Side-chain replacements in a minibinder for a Ner winged helix-turn-helix protein

The target is a Ner winged helix-turn-helix DNA-binding domain-containing protein from Alphaproteobacteria.

Target sequence: MTNKRPRLDIPKKPAERRAWIQYRLRLIGSNFRALGRQLGVSQQAVSYAAAGYPSLAIEQAIAKAIGVPHQELFPEHFDDAGGRIPLARTRQRKPTRAASQRNVESSEAA

Starting binder, the first reference: SAIDEFEALIEKHRPIAEELIAANPGDEELIEDLRDNLSVGQKVYETLEEVGAPDDYIEEMMIVHVLNFQEIL

A model of the two together, with the target as the first chain:
Amino acid sequence: MTNKRPRLDIPKKPAERRAWIQYRLRLIGSNFRALGRQLGVSQQAVSYAAAGYPSLAIEQAIAKAIGVPHQELFPEHFDDAGGRIPLARTRQRKPTRAASQRNVESSEAA
Amino acid sequence: SAIDEFEALIEKHRPIAEELIAANPGDEELIEDLRDNLSVGQKVYETLEEVGAPDDYIEEMMIVHVLNFQEIL
Repeated sequence: MTNKRPRLDIPKKPAERRAWIQYRLRLIGSNFRALGRQLGVSQQAVSYAAAGYPSLAIEQAIAKAIGVPHQELFPEHFDDAGGRIPLARTRQRKPTRAASQRNVESSEAA
Repeated sequence: SAIDEFEALIEKHRPIAEELIAANPGDEELIEDLRDNLSVGQKVYETLEEVGAPDDYIEEMMIVHVLNFQEIL
């Protein structure tokens, strides 16, 4: 049994999860704009993060505000070990085909 | 393509957003939200392209941007 609530059926699709988060925020008298002001970021940045765009600080704030564990709300941002997956600054460019950028990782290691 | 559809929808909404900005010069929150939604989606697209995010994920993020923009208008 979880300590705080029954397991929630959190949508995994970006637009659906964003809408679900909006609903949860409204239940506590908040919204994307209010959270953005508290964090010093734009309302639009909160919207993107709610959809699953990687933004560690915003993700943590959303999870805290609605009372959901961070890794449960945005599981795609964590690896199997619970480590945070790096943001866009890792510069893993898409080559001419989206899938082939990682062939370098295998070849160079071998 | 998602980026083409995204840009078209932003341009469709641009005159309405600019009219709202001009009509509400004292509403700093509204102005900031509208300007952010007019300008920042391209950066998110480029970032996701650089990291090799799946095309359908990129499309969904651009749809989310337009939904958020429409909610403000």

All structures here are predictions, and each outcome is inferred from a computed score for the interface, not measured.

1. Problem: In binder helix 3, E60 rests on target P14, while E71 forms a salt bridge with target R18 and a hydrogen bond with Q22. What does E60W+E71W do? Solution: It is expected to hurt badly, and no reliable pose emerges. Losing the charge pair or adding two bulky rings could be responsible.

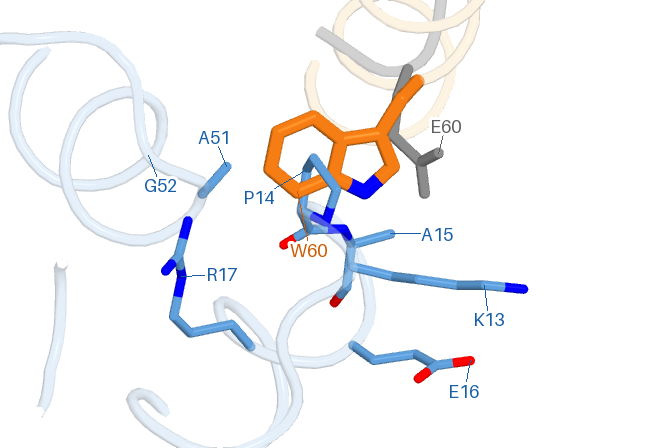
E60W overlaid on the reference pose near target P14 and A15, with the old side chain gray, the new one orange and target residues blue. Throughout, dashed lines are the polar contacts of just the one model drawn; the description keeps to bonds found in a majority of the models.

2. Problem: Also in helix 3, binder V64 contacts target A15, R18 and A51, and binder L67 grazes the first two. How does V64Q+L67Q fare? Solution: It is far inferior by the score. The binder's placement becomes uncertain, perhaps because a longer, polar amide suits the small alanine patch poorly, though L67Q may contribute.

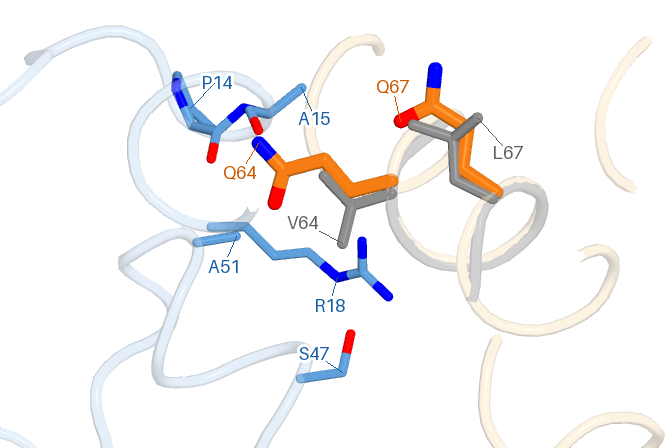
V64Q+L67Q overlaid on the reference pose near target A15, R18 and A51.

3. Problem: Binder Y57, early in helix 3, hydrogen-bonds to the backbone of target G52, while binder L67 skims target A15 and R18. What follows from Y57F+L67I? Solution: The variant outperforms the reference in silico and takes its place. F57 lies against G52, and I67 remains peripheral. The tyrosine hydroxyl seems dispensable, but neither replacement can be credited alone.

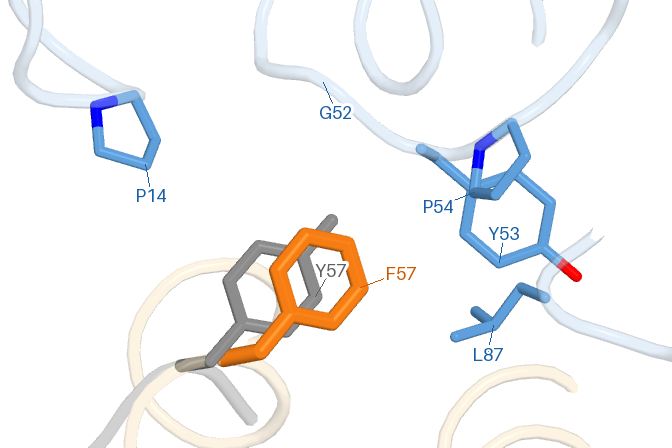
Y57F beside target P14, G52 and L87.

4. Problem: Midway along helix 3, binder M61 touches target P14, Y48, A51 and Y53, and binder H65 contacts and hydrogen-bonds to Y48. What is the effect of M61V+H65L? Solution: The pair underperforms severely in silico, without a dependable pose. Valine probably cannot span the surface that methionine covers, and leucine cannot supply the hydrogen bond; their separate costs are unknown.

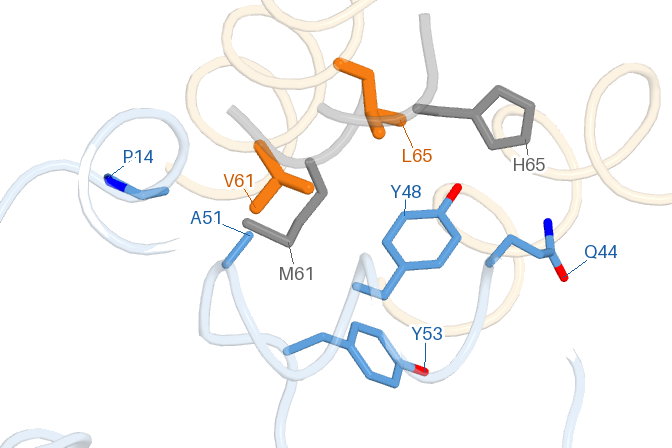
M61V+H65L overlaid on the reference pose near target P14, Y48 and Y53.

5. Problem: At opposite ends of helix 2, binder E29 leans on target R33 and pairs with R37, and binder V51 touches target L87. How does E29W+V51Q compare? Solution: By the score it is much inferior, and its docking is unresolved. Removing an acid beside two arginines may be costly, as may making a hydrophobic contact polar.

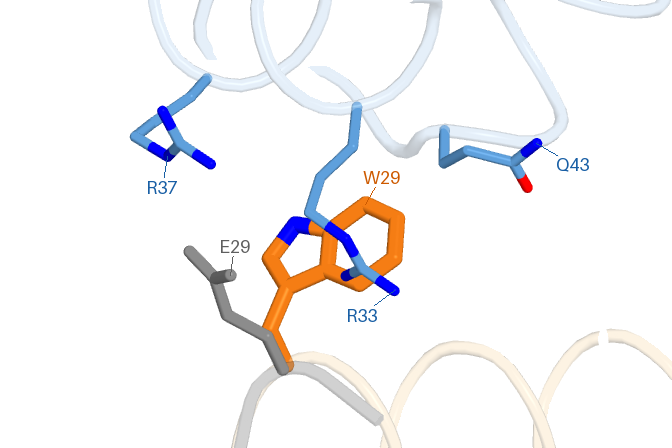
E29W overlaid on the reference pose near target R33 and R37.

6. Problem: In helix 3, binder D55 has no consistent partner, whereas M61 meets target P14, Y48, A51 and Y53. What happens with D55N+M61K? Solution: These replacements are expected to hurt greatly. No trustworthy pose remains. Burying lysine's charge in a largely nonpolar patch is the likelier cause, although it is not tested alone.

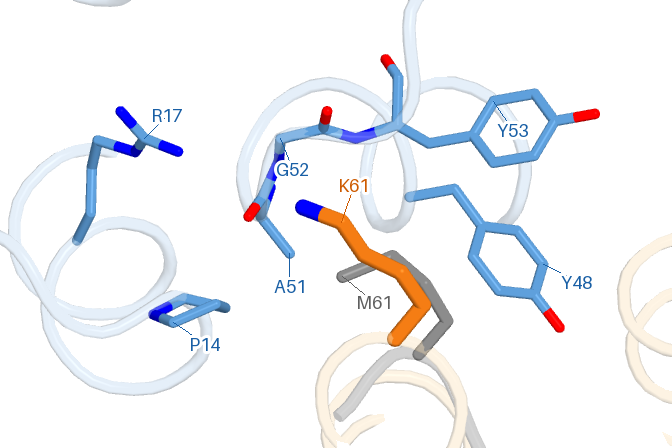
M61K overlaid on the reference pose near target P14, Y48, A51 and Y53.

7. Problem: Binder D36, in helix 2, lies against target Q44. Does D36N matter? Solution: It is about level by the score, so the reference keeps D36. N36 makes a backbone hydrogen bond with Q44, and binder N68 gains a hydrogen bond to target S47. The charge at position 36 appears unnecessary.

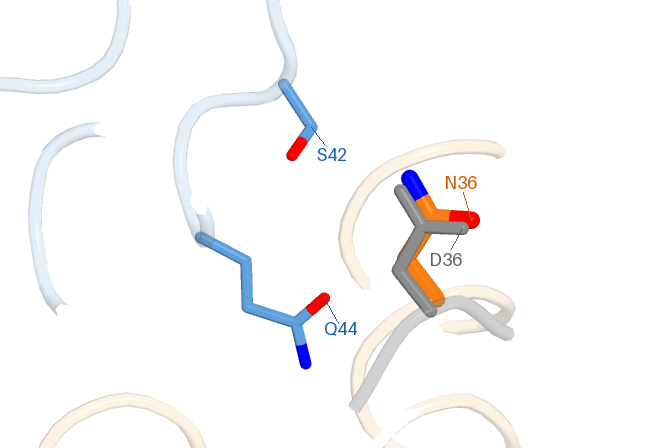
D36N beside target S42 and Q44.

8. Problem: Along helix 2, binder V40 contacts target Q44, and binder L48 contacts target Y53. What comes of V40H+L48F? Solution: It underperforms by a wide margin in silico. Both contacts persist, binder H40 and H65 hydrogen-bond to Q44, and binder D33 reaches target Q43, but binder V44 loses Y53. The rings may disturb the close fit, though the contacts alone do not explain so large a drop.

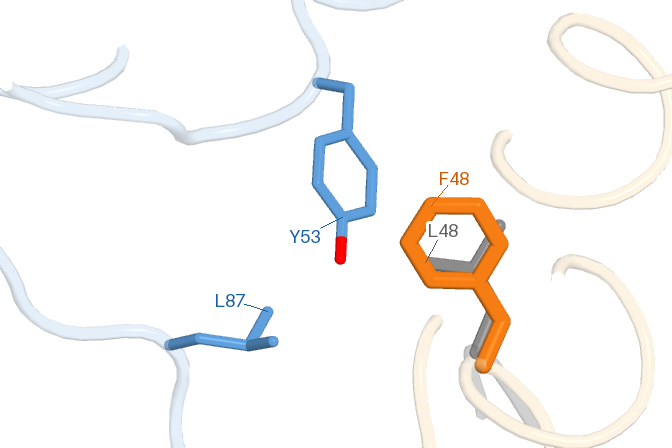
L48F beside target Y53 and L87.

9. Problem: Binder E29 in helix 2 engages target R33 and R37, and binder F57 in helix 3 covers target G52. How does E29F+F57A fare? Solution: It is far inferior by the score, with no settled placement. Alanine probably leaves a gap over G52, while phenylalanine cannot offset the arginines' charge; either could matter.

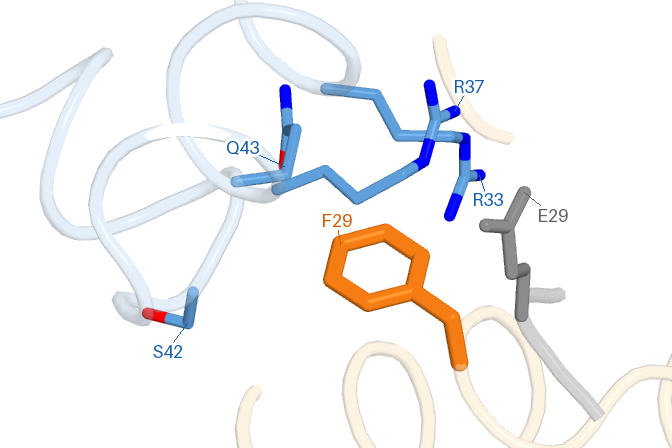
E29F overlaid on the reference pose near target R33 and R37.

10. Problem: Binder N68, in helix 3, hydrogen-bonds to target R18 and Q43 and touches S47. What does N68I do? Solution: It is expected to help and joins the reference. I68 sits against target S47 and Y48, and the pose shifts: binder D33 gains hydrogen bonds with target Q43 and Q44, while some contacts lapse, including binder E29's bridge to target R37. The neutral amide's bonds seem replaceable, and the gain may come from the overall reseating.

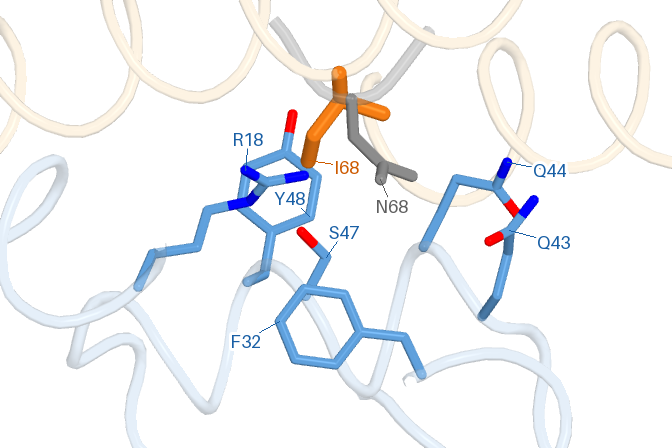
N68I among target R18, Q43, S47 and Y48.

11. Problem: In helix 3, binder F57 now touches target G52 and L87, and binder E71 pairs with target R18. What is the result of F57Y+E71L? Solution: The variant underperforms heavily in silico. Y57 recovers its hydrogen bond to the G52 backbone, while L71 hardly reaches R18. The lost salt bridge is a plausible cause, but the returning hydroxyl may share the blame.

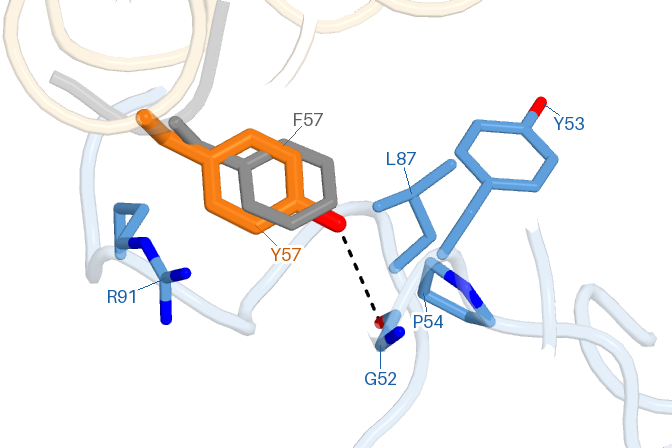
F57Y beside target G52 and L87.

12. Problem: In helix 2, binder D33 forms a salt bridge with target R33 and hydrogen bonds with Q43 and Q44, while binder V40 touches target Q44 and Y48. How does D33G+V40F compare? Solution: It is inferior by the score. G33 only brushes Q44, although F40 adds target A45 and binder E32 picks up R33. These gains may not repay the lost polar network, and glycine also tends to weaken helices.

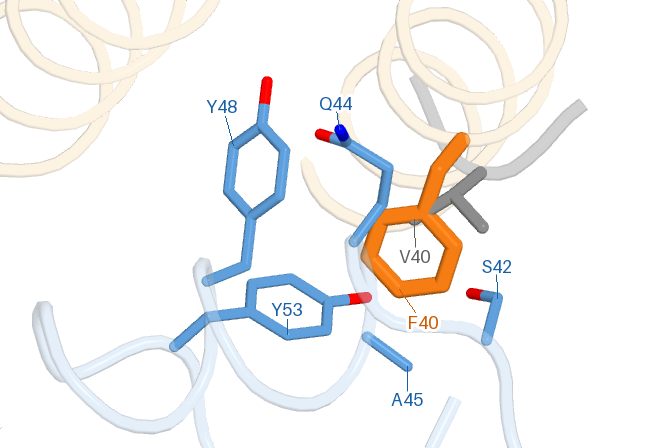
V40F beside target Q44, A45 and Y48.

13. Problem: Binder V44, in helix 2, nestles against target Y48 and Y53. What follows from V44L? Solution: This replacement is expected to hurt. L44 keeps both tyrosines and binder F57 gains Y53, but binder T47 loses its contact and hydrogen bond with Y53. The longer side chain probably alters the fit around that ring.

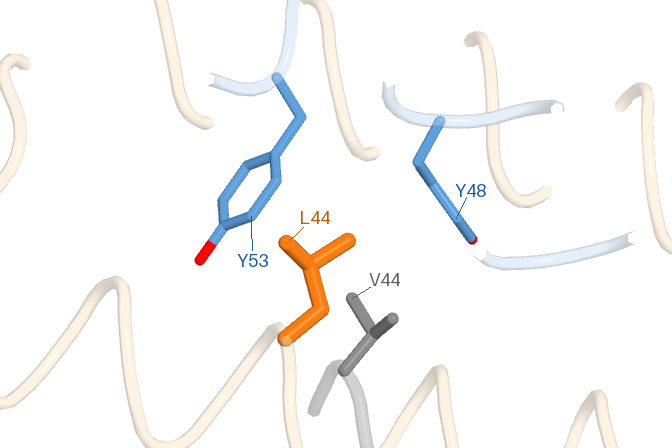
V44L against target Y48 and Y53.

14. Problem: In helix 2, binder E32 pairs with target R37, and binder V44 meets target Y48 and Y53. What does E32L+V44I do? Solution: It roughly ties in silico and is not carried forward. L32 has no lasting partner, while I44 keeps both tyrosines. Binder T47 again loses Y53, so that loss alone seems not to explain trial 13. Isoleucine's valine-like branching may suit the site better than leucine's shape.

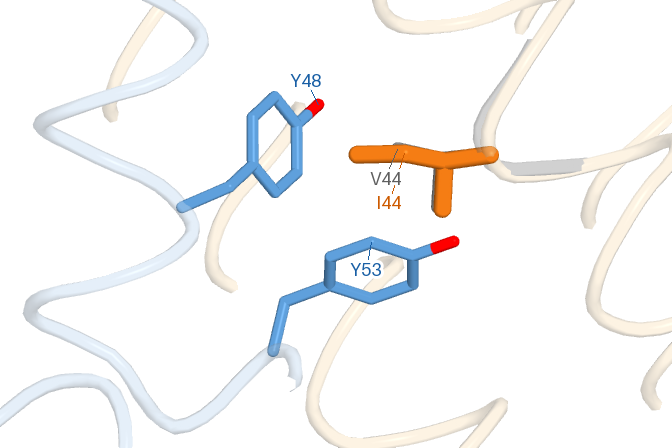
V44I near target Y48 and Y53, with the old binder laid onto the new pose.

15. Problem: Binder D36 in helix 2 now touches target S42, and binder D56 in helix 3 lacks a regular partner. What is the effect of D36Y+D56L? Solution: By the score it is greatly inferior, and no pose is well defined. Since asparagine is tolerated at 36 in trial 7, tyrosine's bulk is more suspect than the lost charge, though D56L could also contribute.

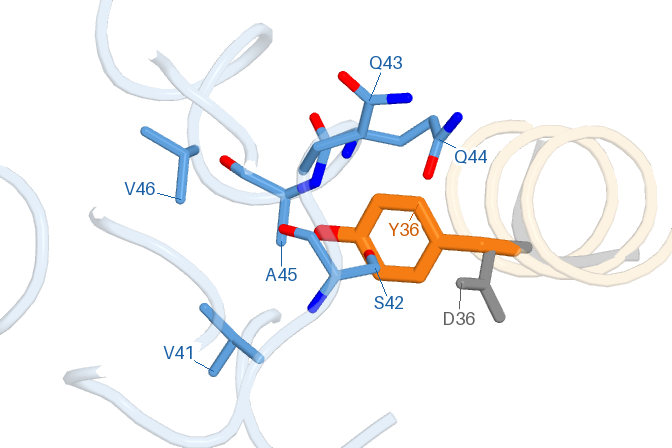
D36Y overlaid on the reference pose near target S42 and Q44.

16. Problem: Binder V44 contacts target Y48 and Y53, and binder A53, in the loop after helix 2, grazes target L87. How does V44I+A53S fare? Solution: It underperforms sharply in silico. The binder docks differently, with I44 on target A19 and Y23, and S53 hydrogen-bonded to target E16. Because V44I is tolerated in trial 14, suspicion falls on the polar serine or on the combination.

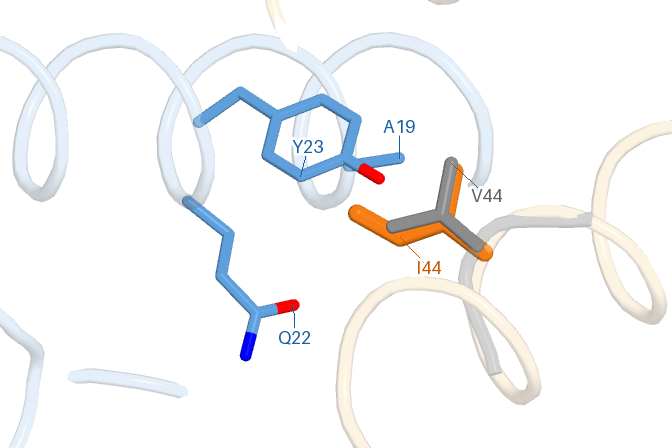
V44I near target A19 and Y23, with the old binder laid onto the new pose.

17. Problem: Binder D33 in helix 2 links target R33, Q43 and Q44, while binder D56 in helix 3 makes no persistent contact. What happens with D33W+D56N? Solution: The pair is expected to hurt severely and leaves the docking uncertain. A large indole probably cannot stand in for a compact acid at this polar site, although D56N is not cleared.

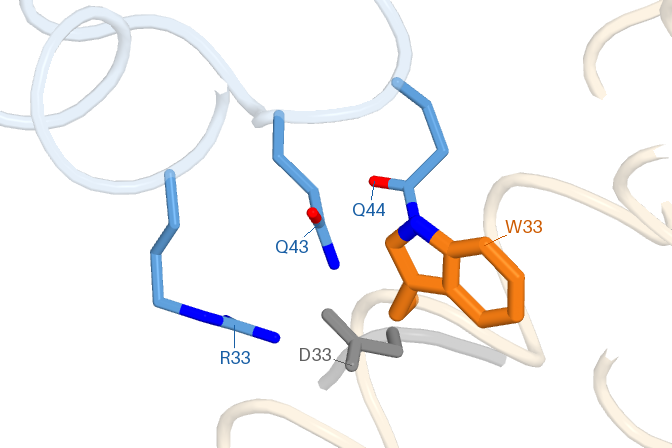
D33W overlaid on the reference pose near target R33, Q43 and Q44.

18. Problem: In helix 3, binder H65 hydrogen-bonds to target Y48, and binder I68 rests on target S47 and Y48. What comes of H65F+I68D? Solution: It is superior by the score and becomes the reference. D68 forms a salt bridge with target R18, hydrogen-bonds to S47 and touches Q44, while F65 only skims Y48. Binder E60 also gains a hydrogen bond to the backbone of target A15. Aspartate offers a charge pair that asparagine and isoleucine cannot, which may explain the gain, though H65F could share the credit.

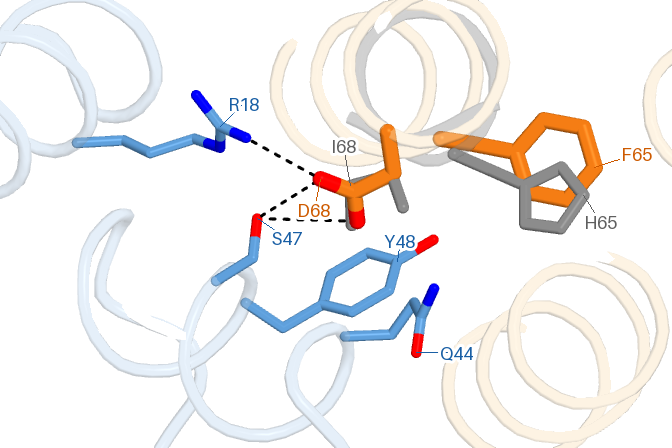
H65F+I68D among target R18, Q44, S47 and Y48.

The best design overall carries Y57F+H65F+L67I+N68D. It is far superior to the start by the score, and its interface is predicted with confidence.

Final sequence: SAIDEFEALIEKHRPIAEELIAANPGDEELIEDLRDNLSVGQKVYETLEEVGAPDDFIEEMMIVFVIDFQEIL

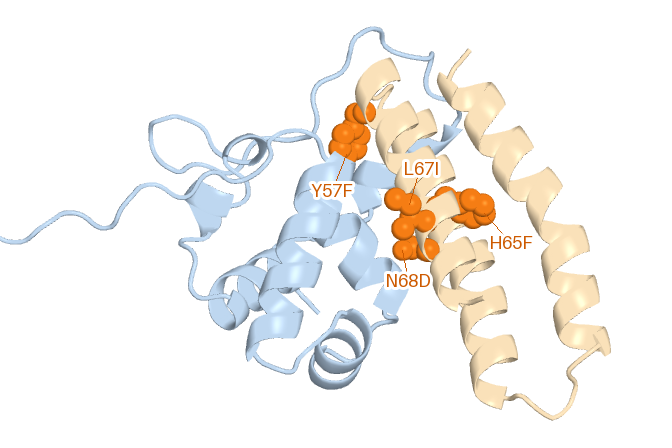
The final complex, with the target pale blue, the binder pale orange and side chains that differ from the start as orange spheres.

The predictions favor a hydrophobic center flanked by acids. In the center, binder V40, V44, L48, M61 and V64 cover the surface around target Y48, A51 and Y53. Compact branched side chains appear to suit 40, 44 and 64, and a long nonpolar one suits 61. Beside them, an aromatic ring at binder 57 lies over target P14, G52 and L87. On the flanks, binder E29 and D33 face target R33, while binder D68 and E71 face target R18. Position 68 also accepts isoleucine, and 36 accepts a small neutral amide.

The predictions disfavor polar or charged groups at 61 and 64, leucine at 44, rings at 40, trimming 57 or 61, and polar replacements at 51 and 53 near target L87. They also disfavor large hydrophobic side chains in place of the acids at 29, 33, 36 and 71. Most of these cautions come from paired replacements, so the cost at any single position is less certain.